# Mutational analysis of a minibinder against a Hyphomonas HIT family protein

The target is a HIT family protein from Hyphomonas.

Target sequence: MKPEPDVTRDEISRLIEASGLMRRLARFDPHWVGSTYLGLHDDFSDIDICCSFAPSLEATRTDVEAACGVFGDYDLTDEIYGGQPSRIVRFRMGGIPVEVWGRAHPVHEHEFYRFTQVEQRLLALHGPDLREDVVRRRRGGADTETAFVRALGFDAPPHVFLLDQFDKDDSALRDLREAGPSA

Starting binder sequence: MELDLEKLDEYERSIYEFIVRLHDEGKISEEEYEKLIEVLAKHVNGETDGKIYRMLRAFLKRKFGFRYYFLIR

All structures and binding effects described here are predicted by computation rather than measured in a laboratory.

1. Binder mutations R54Y/F66Y greatly reduce predicted binding relative to the starting design. R54, on the binder's third helix, forms salt bridges with target E4 and D42, rests against F44 and hydrogen-bonds to the backbone of R139. F66, in the binder's terminal loop, lies against a patch that includes target Y81, I88 and W101. The variant cannot be placed reliably on the target. Losing the charge at position 54 is a plausible cause, although the added hydroxyl at 66 may contribute. The starting sequence remains the working design.

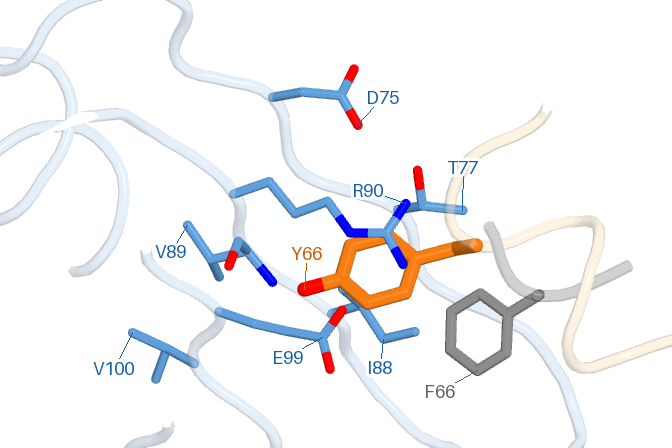
F66Y overlaid on the earlier pose, with the old side chain in gray, the new one in orange and target residues including T77, I88 and R90 in blue. Here and below, any dashes link polar atoms that lie close in one sampled model; the text counts only contacts that most of the models share.

2. With D24N/G50A, the design ranks better. Binder position 24, on the first helix, makes no lasting target contact as either residue. On the third helix, G50 only grazes target R139 and G140, whereas A50 settles against G140. Binder F66 meanwhile loses its contact with target R87. Alanine adds a small nonpolar surface and generally stabilizes helices relative to glycine, which may explain the gain, but its effect cannot be separated from that of D24N. Both mutations enter the working design.

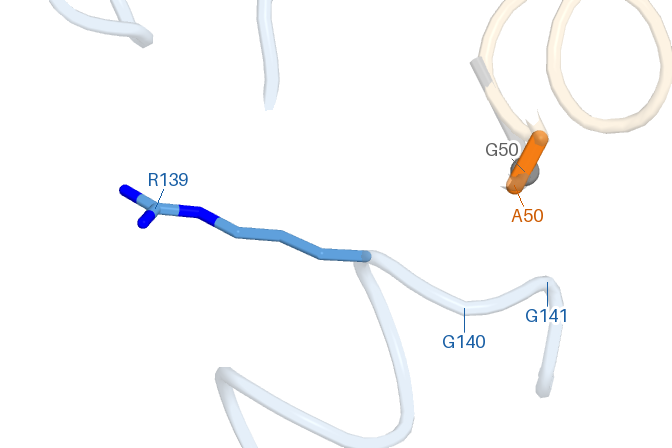
G50A beside target R139, G140 and G141.

3. R57N/R62N gives much weaker predicted binding and is not kept. Both arginines project from the binder's third helix. R57 hydrogen-bonds to the backbone of target G141 and A142 and contacts D143. Binder R62 forms a salt bridge with target D46, hydrogen-bonds to the F44 backbone and lies against P97. The variant has no dependable bound arrangement. Asparagine, being short and neutral, probably cannot reproduce these interactions.

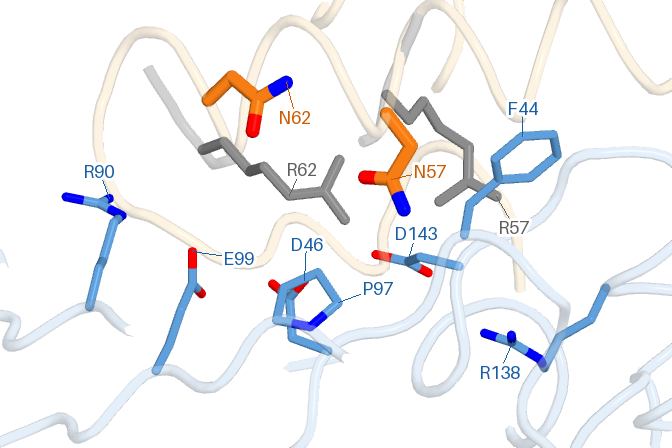
R57N/R62N overlaid on the earlier pose, near target F44, D46, P97 and D143.

4. The design carrying M55K/L71M ranks far worse and is set aside. Binder position 55, on the third helix, touches target F44 as either methionine or lysine, and loop position 71 has no persistent contact in either form. Elsewhere, binder R54, R62 and Y69 lose their packing against target R139, P97 and F115, respectively. These losses may matter, but contacts at the mutated positions do not explain the result.

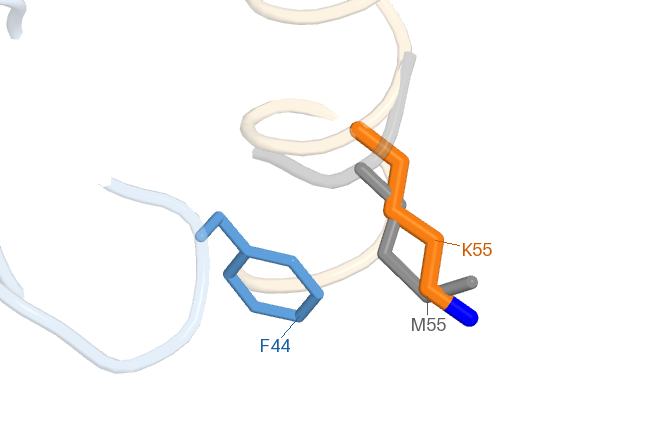
M55K beside target F44.

5. For M55K/R73H, predicted binding is improved. Binder K55 retains the contact with target F44, presumably through its hydrocarbon stem. At the binder's C terminus, R73 lies against target H159, while H73 only brushes target G82, E111 and H159. The binder shifts, bringing its A58 against target F44 and its R67 against target I88, close to the like charge of R90. Hydrogen bonds from binder R57 to target A142 and from binder R62 to target R90 are lost. Since M55K also occurs in design 4, the contrast points to the accompanying mutations, without showing whether lysine itself helps. Both M55K and R73H are carried forward.

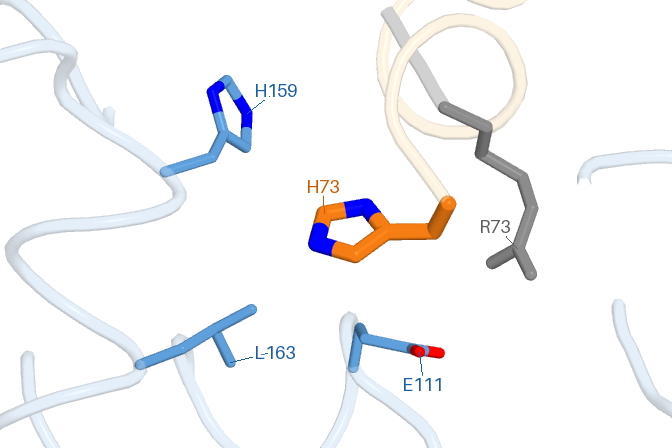
R73H near target E111, H159 and L163, with the old binder overlaid on the new pose.

6. Introducing R54I/F70M sharply reduces predicted binding. Binder I54 still touches target F44 and G141, but gives up the salt bridges to E4 and D42 and the contact with R139. In the binder's loop, F70 lies against target Y81 and W101, whereas M70 finds no steady partner. Nonpolar contact alone seems a poor substitute for arginine beside these acidic residues, though the lost ring may share responsibility. Neither mutation is retained.

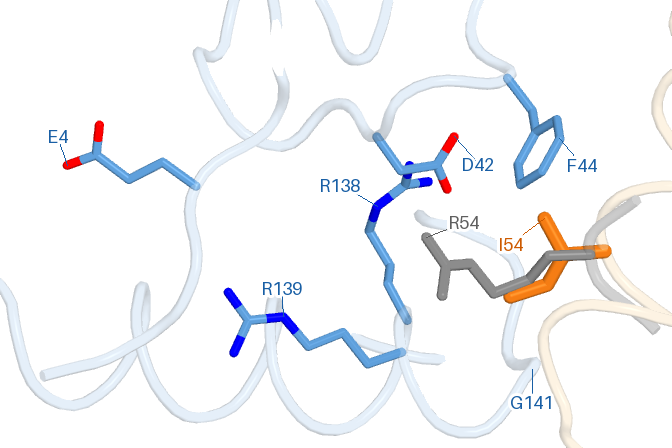
R54I among target E4, D42, F44, R139 and G141.

7. E10G/H73R ranks worse than the working design, which stays in place. On the binder's first helix, glycine removes the contact between E10 and target P157. The restored binder R73 forms salt bridges with target D143 and E145 and rests on H159, yet the pose moves and binder R67 leaves target I88. The new salt bridges apparently do not offset the altered pose or the introduction of a flexible glycine into a helix.

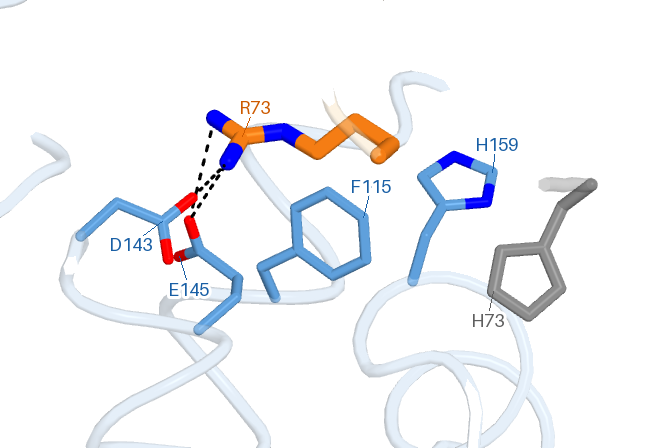
H73R near target D143, E145 and H159, with the old binder overlaid on the new pose.

8. With K55Q/H73R, predicted binding is much weaker, and the pair is discarded. Binder Q55 maintains contact with target F44, while R73 only skims target P157, H159 and V160. As the pose shifts, binder Y11 and R57 gain interactions with target D143. However, binder R54 loses its salt bridge to target E4, and binder A58 and R67 separate from target F44 and I88, respectively. Together with design 7, this suggests that arginine at 73 favors a less suitable pose, although neither design isolates it.

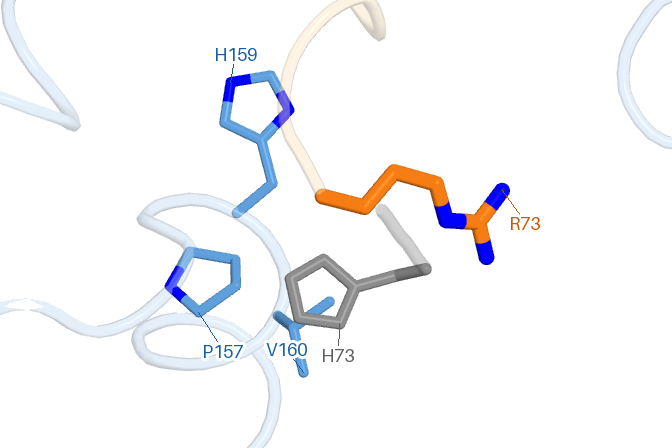
H73R near target P157, H159 and V160, with the old binder overlaid on the new pose.

9. F70Y/H73Y leaves predicted binding essentially unchanged. Binder Y70 lacks the contacts that F70 makes with target Y81 and W101. Binder Y73, like the histidine it replaces, has only glancing contact, here with target G82, G83 and E111. The ring contacts at position 70 therefore appear dispensable, which makes R54I the likelier cause of the decline in design 6. The working design keeps F70 and H73.

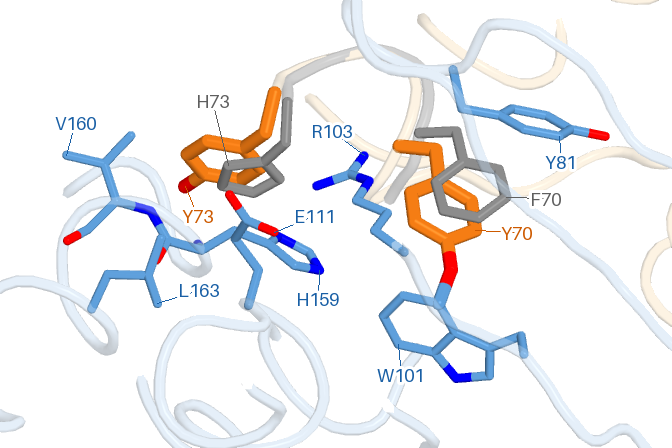
F70Y/H73Y with target residues including Y81, W101, E111 and H159.

10. The A50L/R57P design ranks far worse and is dropped. In the working design, binder A50 sits against target G140, and binder R57 hydrogen-bonds to the backbone of target G141. The variant's placement is too uncertain to assign contacts. Proline cannot donate that hydrogen bond and may distort the third helix, while leucine may be too bulky so close to the target backbone.

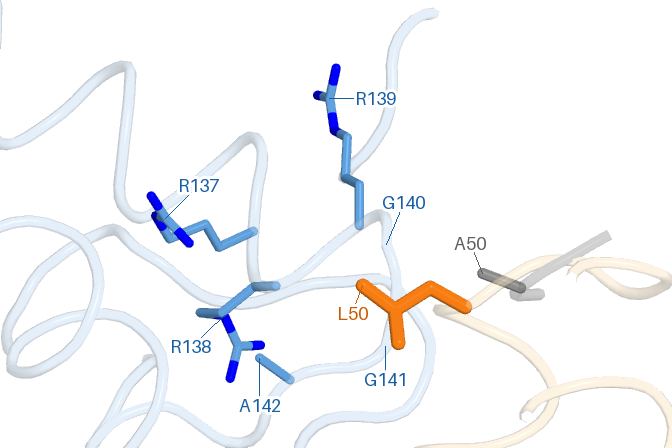
A50L overlaid on the earlier pose, beside target R137 through A142.

11. R54Q/R62Q strongly reduces predicted binding and is not adopted. Binder Q54 keeps only the contact with target F44, losing the salt bridges to E4 and D42. Binder Q62 merely brushes target R92 and P97, without the D46 salt bridge or the hydrogen bond to F44. Binder K51 also leaves target F44. Glutamine is polar but neutral and shorter than arginine, so this acidic surface probably calls for positive charge and reach.

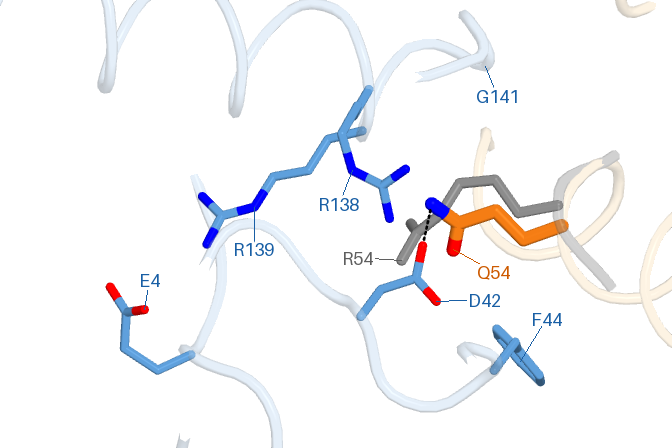
R54Q among target E4, D42, F44, R139 and G141.

12. After E10D/Y53E, predicted binding is far weaker, so the working design stands. Binder E10 ordinarily contacts target P157, and Y53, on the binder's third helix, covers target G141. No reliable complex emerges for the variant. A glycine leaves its backbone accessible to a flat aromatic ring, and glutamate would probably cover it poorly. Shortening the side chain at position 10 may add to the loss.

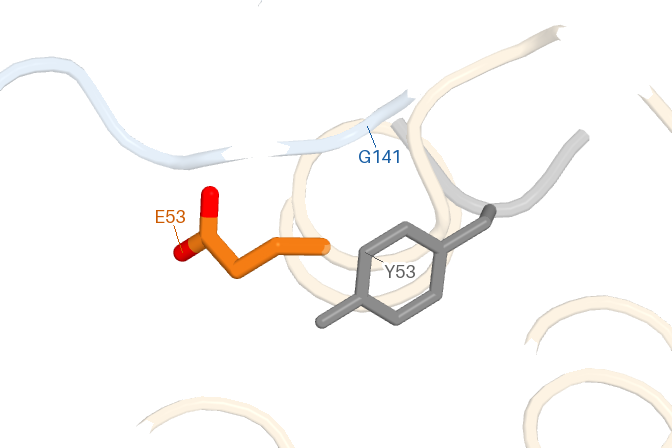
Y53E overlaid on the earlier pose, beside target G141.

13. Combining Y11R/K55F yields a design that ranks much worse and is not kept. Y11, on the binder's first helix, lies against target D143, and binder K55 against target F44. An arginine near an aspartate and a phenylalanine near another ring both look complementary, but the variant adopts no well-defined position. The available contacts do not reveal which mutation is responsible.

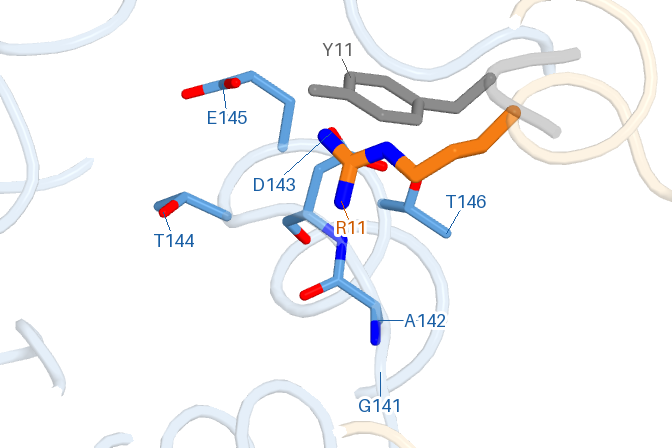
Y11R overlaid on the earlier pose, near target G141 through T146.

14. K51Y/Y69W greatly weakens predicted binding, and neither mutation is retained. K51, on the binder's third helix, contacts target F44, while binder loop residue Y69 lies against target W101 and F112. The variant's binding mode is unresolved. Tyrosine removes a positive charge near an acidic stretch of the target, and the larger tryptophan may fit poorly among the target's rings.

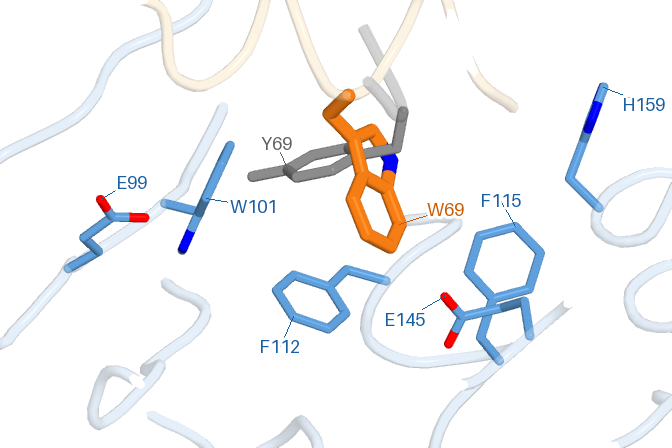
Y69W with target residues including E99, W101, F112 and F115.

15. With K51Y/Y68N, predicted binding is also greatly reduced. Binder Y51 touches target K2 as well as F44, whereas in the binder's loop N68 loses the contact that Y68 makes with target H159. The recurrence of K51Y casts suspicion on a ring at that position despite its added contact, but the loss of aromatic packing at 68 is also a credible cause. The pair is discarded.

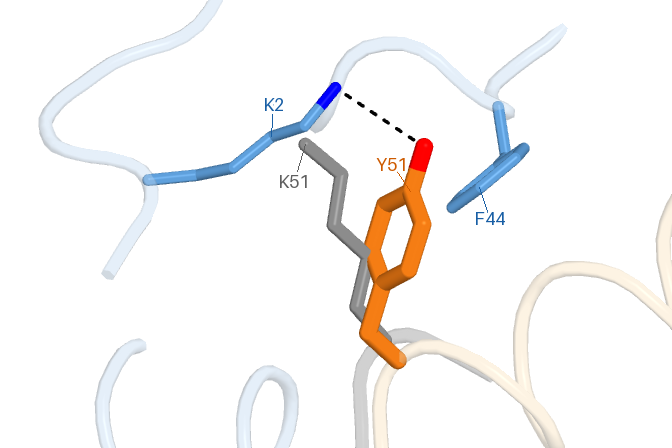
K51Y beside target K2 and F44.

16. A50H/K51V ranks far worse and leaves the working design as it is. Binder H50 reaches target R139 in addition to G140, but binder V51 no longer holds against target F44. Valine is short, branched and relatively unfavorable in helices, so it plausibly serves less well than lysine. Histidine may also be a poor fit where alanine suffices.

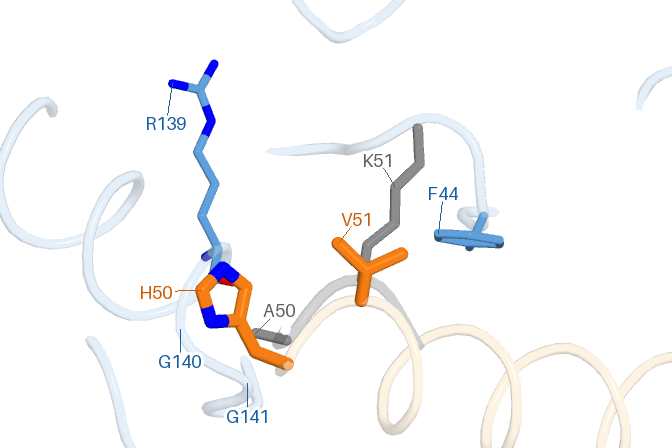
A50H/K51V near target F44, R139, G140 and G141.

17. For K55M/I72Q, predicted binding is about the same. Binder M55 contacts target F44 just as lysine does, while loop residue Q72 gives up the contact between I72 and target H159. Unless the effects cancel, neither the charge at 55 nor the packing at 72 is essential. This also argues against M55K alone explaining design 4. The working design retains K55 and I72.

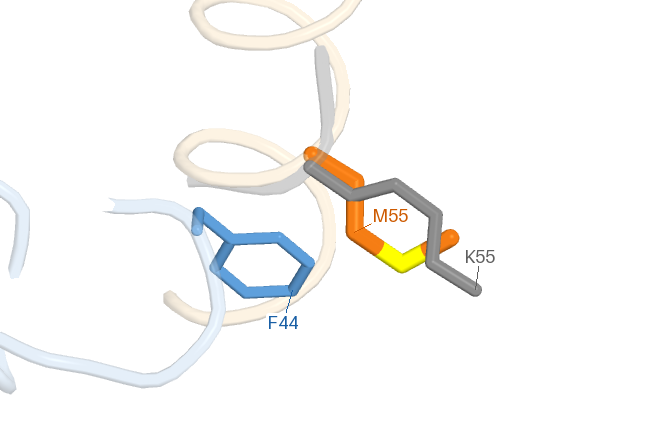
K55M beside target F44.

18. L36F/K51R improves predicted binding. Position 36, on the binder's second helix, has no sustained target contact before or after mutation, and binder R51 lies against target F44 as K51 does. The contacts thus offer no clear explanation. Arginine preserves the charge and may present a broader, flatter surface to the ring, while F36 could alter packing within the binder. Both mutations are kept.

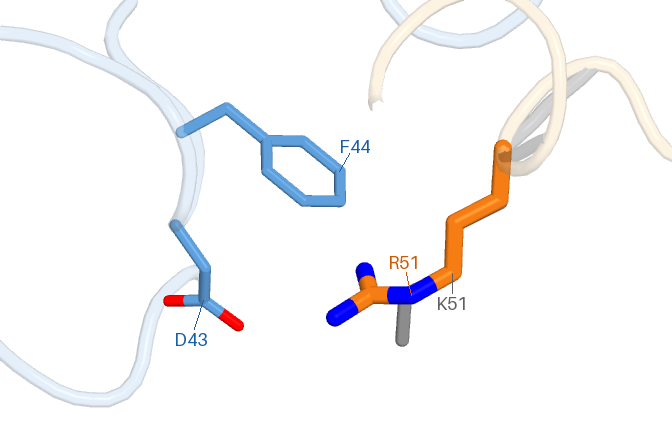
K51R beside target D43 and F44.

Design 18 is the best overall and ranks far better than the starting design, with a confidently predicted interface. It carries D24N/L36F/G50A/K51R/M55K/R73H.

Final binder sequence: MELDLEKLDEYERSIYEFIVRLHNEGKISEEEYEKFIEVLAKHVNGETDARIYRKLRAFLKRKFGFRYYFLIH

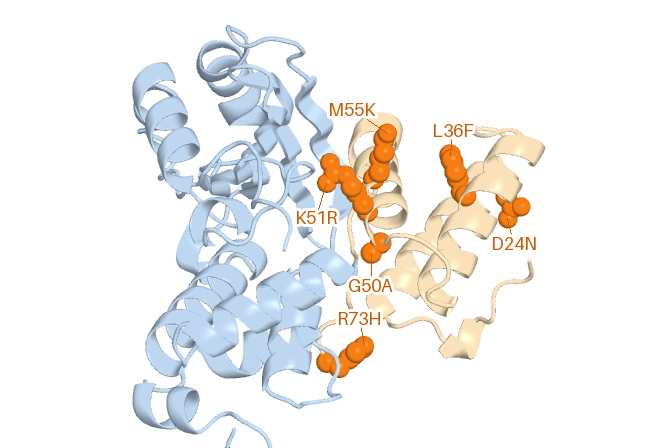
The final complex, with the target in pale blue, the binder in pale orange and side chains that differ from the start as orange spheres.

The predictions favor a binder whose third helix presents long, positively charged side chains to the target's acidic surface. Binder R54 pairs with target D42, binder K61 with target D46 and E99, and binder R62 with target D46. The same helix surrounds target F44 with R51, R54, K55 and A58. Arginine or lysine appears to suit position 51, while 55 accepts lysine or methionine. Against target G140 and G141, the favored binder residues are a small alanine at 50, an aromatic ring at 53 and a long hydrogen-bond donor at 57.

Outside this helix, binder Y11 and Y68 lay their rings against target D143 and H159, respectively, and binder R67 pairs with target E99 while contacting I88 and W101. Binder positions 70 and 72 tolerate some change, and histidine or tyrosine at 73 accompanies better predicted binding than arginine.

Because every design changes a pair of residues, preferences at single positions remain inferences. Within that limit, the predictions argue against neutralizing binder R54, R57 or R62, placing bulky residues at 50, tyrosine or valine at 51 or an acid at 53, and introducing proline or glycine into the helices.